# A helical minibinder on the loops of cytochrome c

The binder covers a surface of Nitrospinota cytochrome c made mostly of loops, with a short piece of helix among them. Proline, leucine and methionine side chains give this surface a nonpolar character, while acidic side chains and exposed backbone offer polar partners.

Target sequence: MSMYRMSGMIFFVALMWMSPAFADHEPEKSQCPQKRQTSKAPDEFLNLVSPLAVSKKRIEKGRLLYQTQATPLQCRHCHGKKGSGVGHMGLEANPPARNFTCSEIMRTISDGQMFFAIKKGIRGTTMPAYSDLVDWKIWVLIQYIRSLESRDL

Starting binder sequence: QPSLSTVRALVSMIRQALRDAGDDPAKGRRSLERLAEPIQDSNAGVRRFIQAILDDPNGLREGANVDPDDPDLLRRLAQ

At the start, the binder's first helix lies along target Pro72, Leu73 and the loop from Gly124 to Pro128, with hydrogen bonds to target Asp132 at one end and Asn94 at the other. Its second helix faces target Leu73, His77 and the loop from His88 to Glu92.

All structures and binding effects here come from a computer model's assessment of the interface, not from measurement. Each design is made from and compared with the parent, meaning the best design so far, and mutations always refer to the binder.

## Along the two helices

Does M13Y+K27N disrupt association with the target? In the parent, binder Met13 rests on target Leu73 and Pro128, and binder Lys27 lies against target Glu92. Yes, association is predicted to be severely disrupted, and the binder has no reliable placement. Tyrosine may be too bulky for the methionine's spot, but either mutation could be responsible.

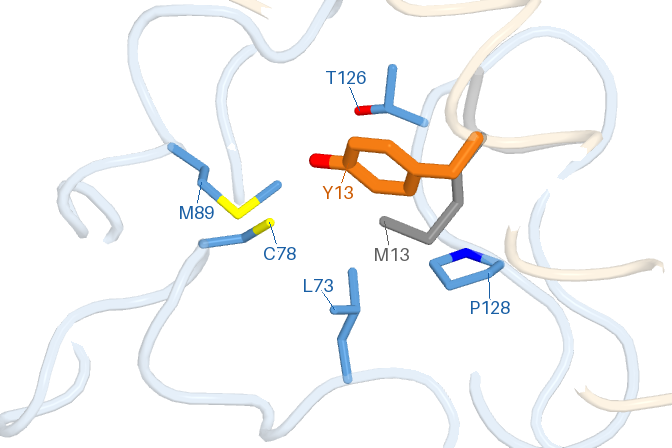
M13Y beside target Leu73, Met89, Thr126 and Pro128, with the old side chain in gray, the new one in orange and target residues in blue. The close-ups each come from a single predicted structure, whose polar contacts are dashed; the text follows the consensus of the predictions, so the two can differ.

How does R34F change binding? Binder Arg34 leans on target His88 and Glu92 and forms a salt bridge with the latter. The mutation sharply erodes predicted binding. No dependable complex emerges, plausibly because a phenyl ring cannot replace the charge pairing with the glutamate.

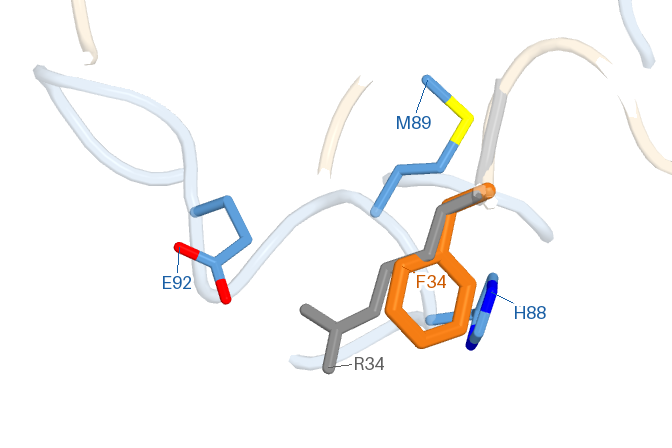
R34F, laid onto the parent's pose, with target His88, Met89 and Glu92.

Would S31N+Q40A bind more weakly than the parent, or more strongly? Binder Ser31 only grazes target Glu92, as binder Gln40 does target Gln74. More strongly, the model predicts, and both mutations are carried forward. Asn31 sits against target Leu91 and Glu92 and hydrogen-bonds to the Glu92 backbone, while Ala40 makes no lasting contact. The new bond may help, but this pair cannot show which mutation earns the gain.

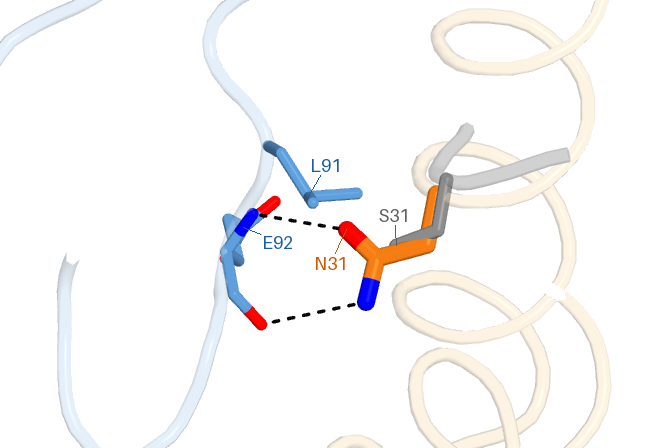
S31N with target Leu91 and Glu92.

Does A9F+A17I interfere with association? Binder Ala9 touches target Pro72, and binder Ala17 just reaches target Leu91 and Thr126. Yes, modelled association suffers greatly, with no clear docking arrangement. Both mutations enlarge small residues facing the target, so crowding at either site is a reasonable guess.

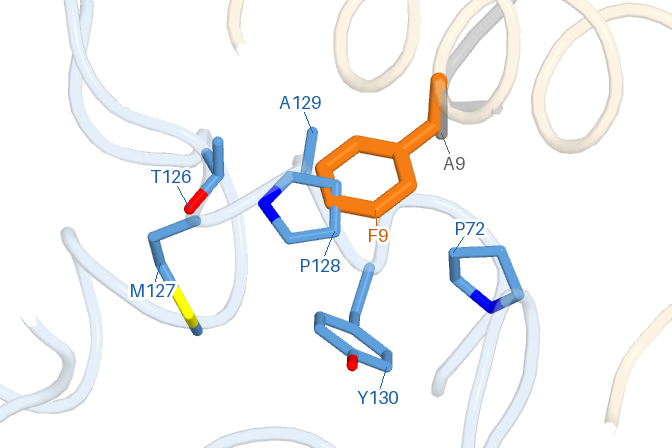
A9F, laid onto the parent's pose, near target Pro72, Thr126, Pro128 and Ala129.

What does S3T+M13Q do to binding? Binder Ser3 hydrogen-bonds to target Asp132, and binder Met13 covers target Leu73 and Pro128. Predicted binding falls steeply, and the model cannot place the binder with confidence. Threonine retains a hydroxyl, whereas glutamine brings a polar amide to a nonpolar patch. That makes M13Q the likelier cause, though it is not tested alone.

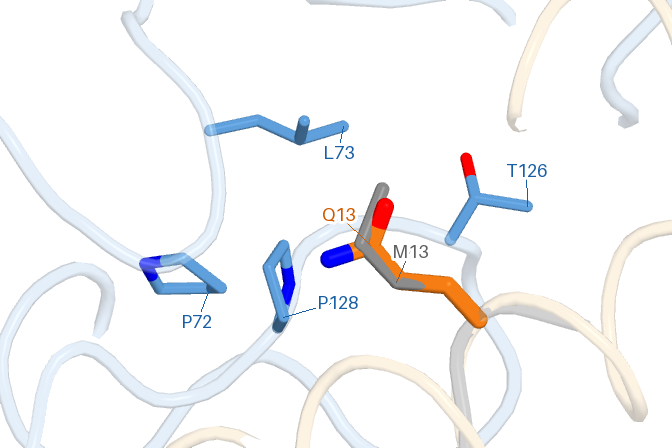
M13Q, laid onto the parent's pose, with target Pro72, Leu73, Thr126 and Pro128.

Would P38Y make this parent a weaker binder or a stronger one? Binder Pro38 rests against target Leu73 and His77. Much weaker, by prediction. The binder adopts a different pose, in which Tyr38 meets target Lys57, Lys61 and Trp136 and makes a backbone hydrogen bond with target Arg58. These contacts lie outside the original site, so they say little about why the first pose is abandoned.

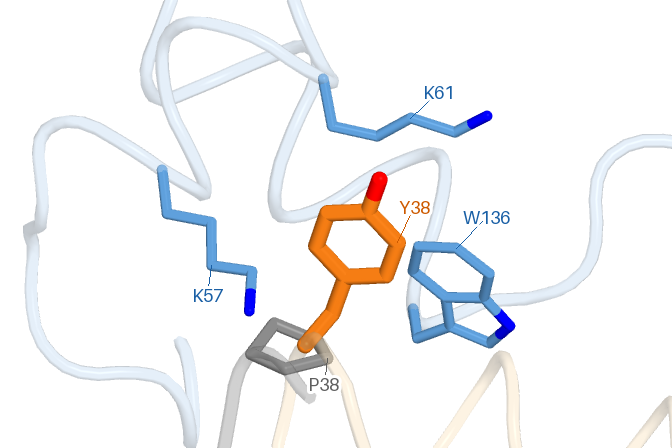
P38Y with target Lys57, Lys61 and Trp136, the parent laid onto the variant's pose.

Does T6I+I39V disrupt association? Binder Thr6 touches target Pro72 and hydrogen-bonds to Asp132, while binder Ile39 brushes target Leu73. Yes, a large disruption is predicted. The binder shifts, leaving Ile6 on target Pro72 and Pro128 and Val39 without a steady partner. Binder residues 3, 5 and 6 all lose their hydrogen bonds to target Asp132, and new contacts, such as binder Ser5 bonding to the target Ala129 backbone, do not compensate. Removing the Thr6 hydroxyl may unsettle this polar cluster, although I39V could contribute.

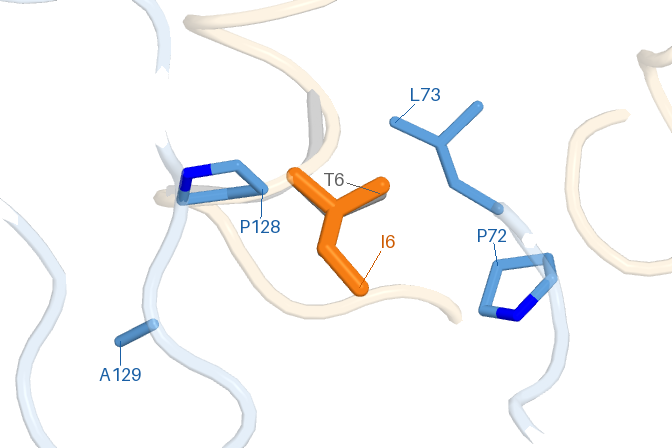
T6I with target Pro72, Leu73, Pro128 and Ala129, the parent laid onto the variant's pose.

## Around the target's Leu91

How does N31K affect binding? Binder Asn31 contacts target Leu91 and Glu92 and bonds to the Glu92 backbone. It erodes computed binding badly, leaving no trustworthy pose. A lysine near a glutamate might look attractive, but this position lies close to the target's backbone and may suit only a short side chain.

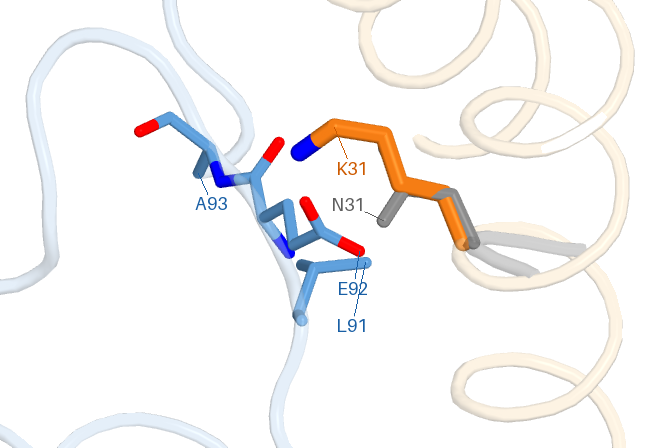
N31K, laid onto the parent's pose, with target Leu91, Glu92 and Ala93.

Would L35W loosen or tighten binding? Binder Leu35 nestles against target Met89 and Leu91. It is expected to loosen it greatly, and no convincing complex forms. Tryptophan is hydrophobic too, so the likely difficulty is fitting its broad, rigid rings into a space that suits leucine.

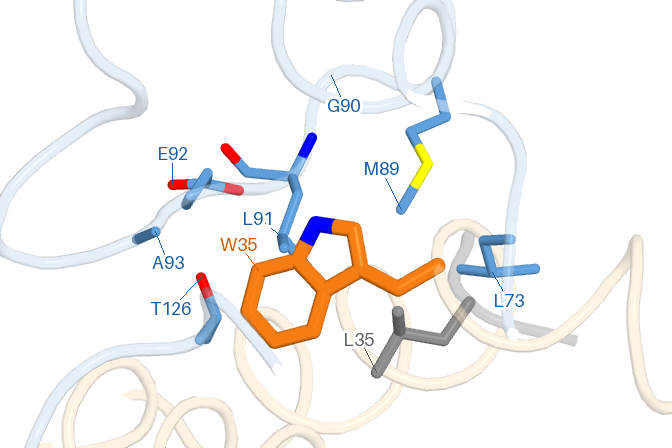
L35W, laid onto the parent's pose, among target Leu73, Met89, Leu91 and Thr126.

Does A17L disrupt association? Binder Ala17 makes only glancing contact with target Leu91 and Thr126. No, association is predicted to improve, and this design becomes the parent. Leu17 now packs against both residues, probably filling a gap that alanine leaves open. The earlier isoleucine at this position came with A9F, so its poor showing could reflect either its different branching or its companion.

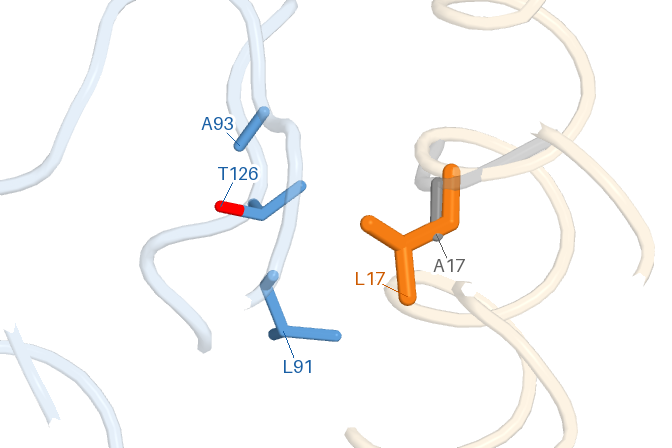
A17L with target Leu91, Ala93 and Thr126.

What is the effect of T6R+L35H on binding? Binder Thr6 contacts target Pro72 and bonds to Asp132, and in this parent binder Leu35 lightly touches target Leu73, Met89 and Leu91. Modelled binding drops heavily, and the binder's placement becomes uncertain. Arginine may be too long to mimic the threonine, and histidine too polar or rigid for its nonpolar neighbours, but the effects cannot be separated.

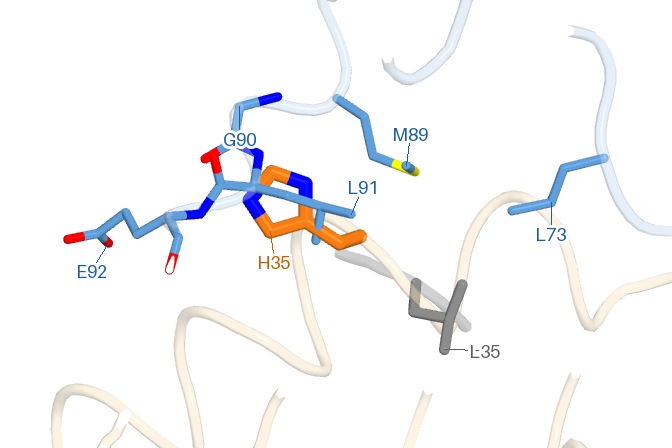
L35H, laid onto the parent's pose, near target Leu73, Met89 and Leu91.

Would the reversal N31S bind more weakly or more strongly? Binder Asn31 still lies on target Leu91 and Glu92, with its bond to the Glu92 backbone. Probably neither: the predictions are roughly equal, and the parent keeps Asn31. Ser31 scarcely reaches Glu92. Nearby packing also changes, with binder Leu17 losing target Leu91 and binder Arg34 trading target Met89 for His88. The asparagine's hydrogen bond thus seems dispensable here, a reason for caution in crediting it with the earlier gain.

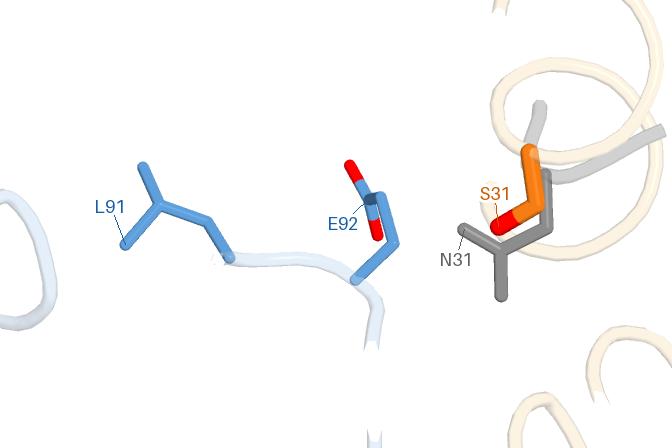
N31S with target Leu91 and Glu92.

## Facing the target's Gly90 and Glu92

Does R34D disrupt association? In the current parent, binder Arg34 lies along target Met89 and Gly90, hydrogen-bonds to the Gly90 backbone and forms a salt bridge with Glu92. Yes, predicted association is far poorer. Asp34 only skims the loop, binder Leu17 and Asn31 lose contact with target Leu91, and Asn31 loses its backbone bond. A short, negative side chain probably both falls short of the loop and repels the glutamate.

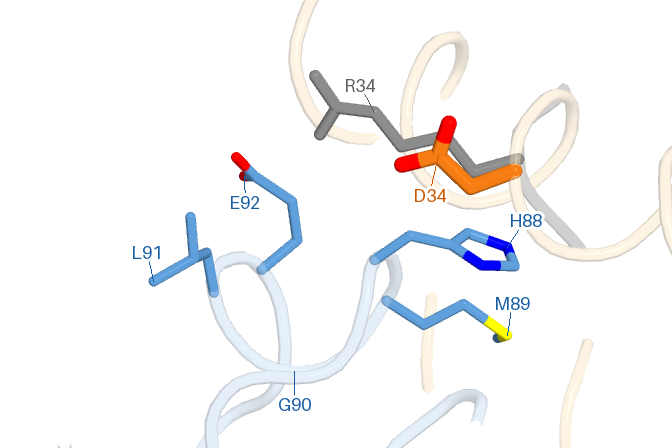
R34D beside the target loop from His88 to Glu92.

How does R34M alter binding? It replaces the same arginine, which spans target Met89, Gly90 and Glu92, with a long, uncharged side chain. Computed binding is greatly eroded. Met34 still touches target Met89 and Glu92, but the salt bridge and the Gly90 bond are gone, and binder Asn31 again loses its backbone bond. Packing alone appears unable to replace the arginine's charged, hydrogen-bonding tip.

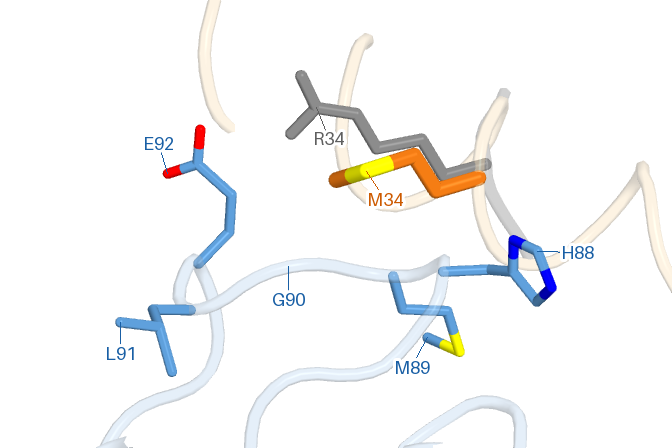
R34M beside the target loop from His88 to Glu92.

Would R34H bind more weakly or more strongly? Again the starting point is the arginine's hold on target Met89, Gly90 and Glu92. More weakly, the model suggests, though the loss is smaller than with aspartate or methionine. His34 rests on target Met89 and hydrogen-bonds to its backbone, while binder Asn31 slips off target Leu91. Keeping a bond to the loop's backbone may partly offset the missing salt bridge.

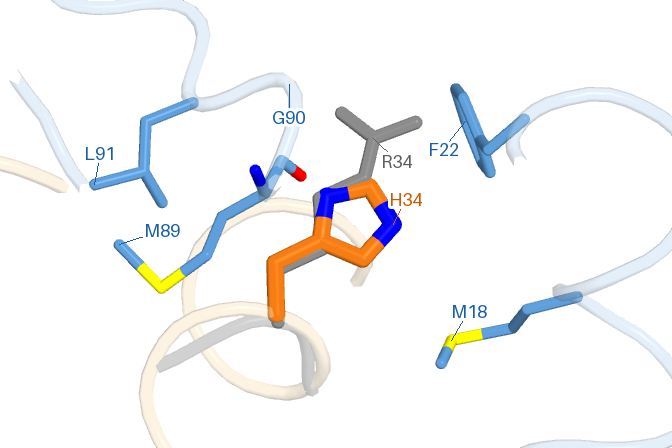
R34H with target residues including Met89, Gly90 and Leu91, the parent laid onto the variant's pose.

## The rim and centre of the site

Does Q16T disturb association? Binder Gln16 runs along target Gly124, Thr125 and Thr126 and bonds to the Gly124 backbone. No, predicted association is about the same, and Gln16 stays. Thr16 keeps the contacts with both target threonines but no longer reaches Gly124. The lost bond may be worth little because water can take its place.

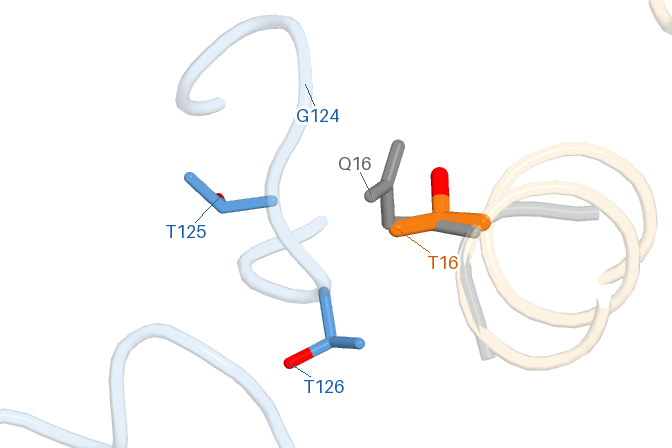
Q16T with target Gly124, Thr125 and Thr126.

How does P38Y change binding in the present parent? Binder Pro38 here touches target Leu73, His77 and Met89. It boosts predicted binding and is carried forward. Tyr38 lies against target His77 and Met89 and hydrogen-bonds to the His88 backbone, and binder Leu35 gains packing with target Leu73. The ring and hydroxyl seem well matched to this edge of the site.

The same mutation fared far worse earlier, and the two parents differ only by A17L. Perhaps Leu17 steadies the original pose enough for the tyrosine to settle into it.

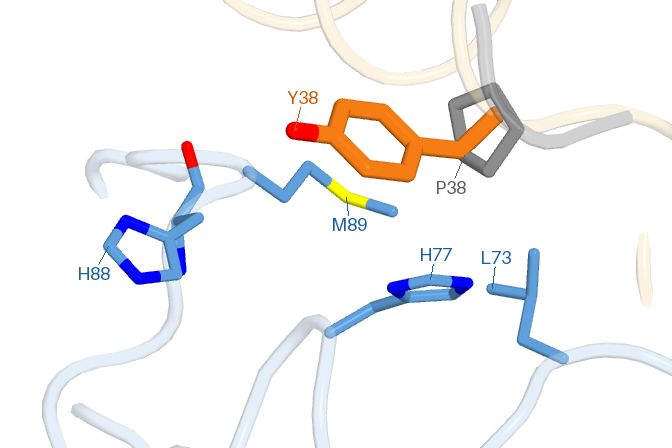
P38Y with target Leu73, His77, His88 and Met89.

Would D20Y weaken binding or strengthen it? Binder Asp20 touches target Asn94 and hydrogen-bonds to its backbone. Weaken it, according to the prediction. Tyr20 spreads over target Glu92, Ala93 and Asn94 but lacks the hydrogen bond, which suggests that a well-placed polar contact matters more here than wider coverage.

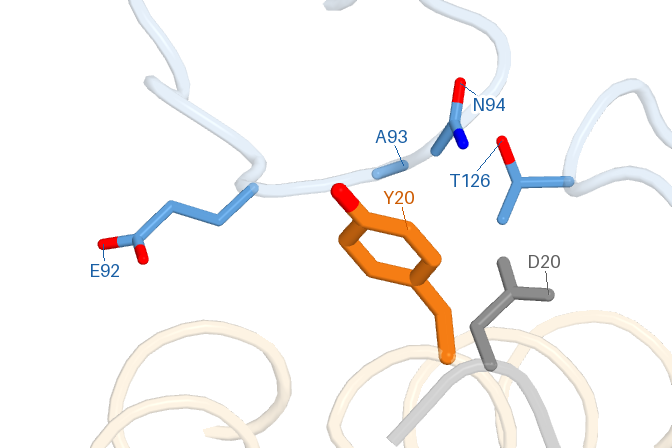
D20Y with target Glu92, Ala93, Asn94 and Thr126.

Does L17H+R34Y disrupt association? Binder Leu17 sits on target Leu91 and Thr126, while binder Arg34 engages target Met89, Gly90 and Glu92. Yes, the modelled disruption is severe, with no reliable bound arrangement. One mutation puts a polar ring into a largely nonpolar contact and the other removes the salt bridge, so either or both could be at fault.

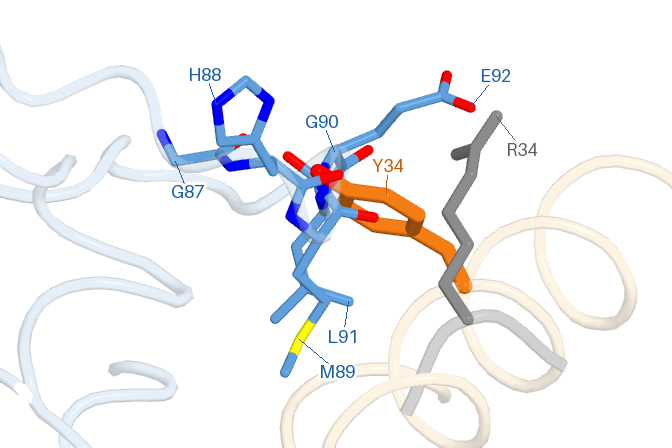
R34Y, laid onto the parent's pose, beside the target loop from Gly87 to Glu92.

## The whole interface

The best design overall is A17L+S31N+P38Y+Q40A. It is predicted to bind far better than the starting design, and its interface is modelled with confidence.

Final binder sequence: QPSLSTVRALVSMIRQLLRDAGDDPAKGRRNLERLAEYIADSNAGVRRFIQAILDDPNGLREGANVDPDDPDLLRRLAQ

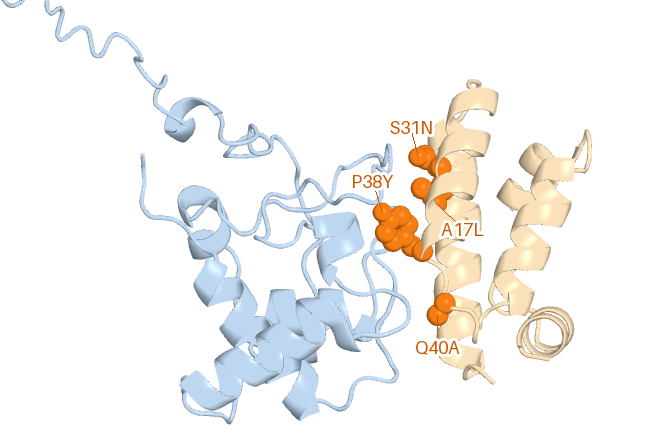
The final complex, with the target in pale blue, the binder in pale orange and the side chains that differ from the start as orange spheres.

The predictions favor nonpolar side chains of moderate size at the centre of the interface. Binder Met13 covers target Leu73 and Thr126, binder Leu17 meets target Leu91 and Thr126, and binder Leu35 meets target Leu73 and Met89. Leucine improves on alanine at position 17, but tryptophan at 35 is strongly disfavored. Polar or aromatic replacements at 13 and 17, histidine at 35 and phenylalanine at 9 also look risky, though that evidence comes only from paired mutations.

Around this centre, the predictions favor specific polar partners. The clearest is binder Arg34, which pairs with target Glu92 and bonds to the Gly90 backbone; every replacement tried lowers predicted binding. Binder Asp20 is preferred to tyrosine opposite target Asn94, and the hydroxyl-bearing Ser3, Ser5 and Thr6 of the binder appear worth keeping around target Asp132. Binder position 31 accepts asparagine or serine but not lysine, and position 16 accepts glutamine or threonine.

Beside target His77, His88 and Met89, the predictions favor tyrosine at binder position 38, but only in the parent that already has Leu17. For this target, they point toward filling the nonpolar centre without crowding it, preserving the arginine's salt bridge, and then adding an aromatic contact at this edge.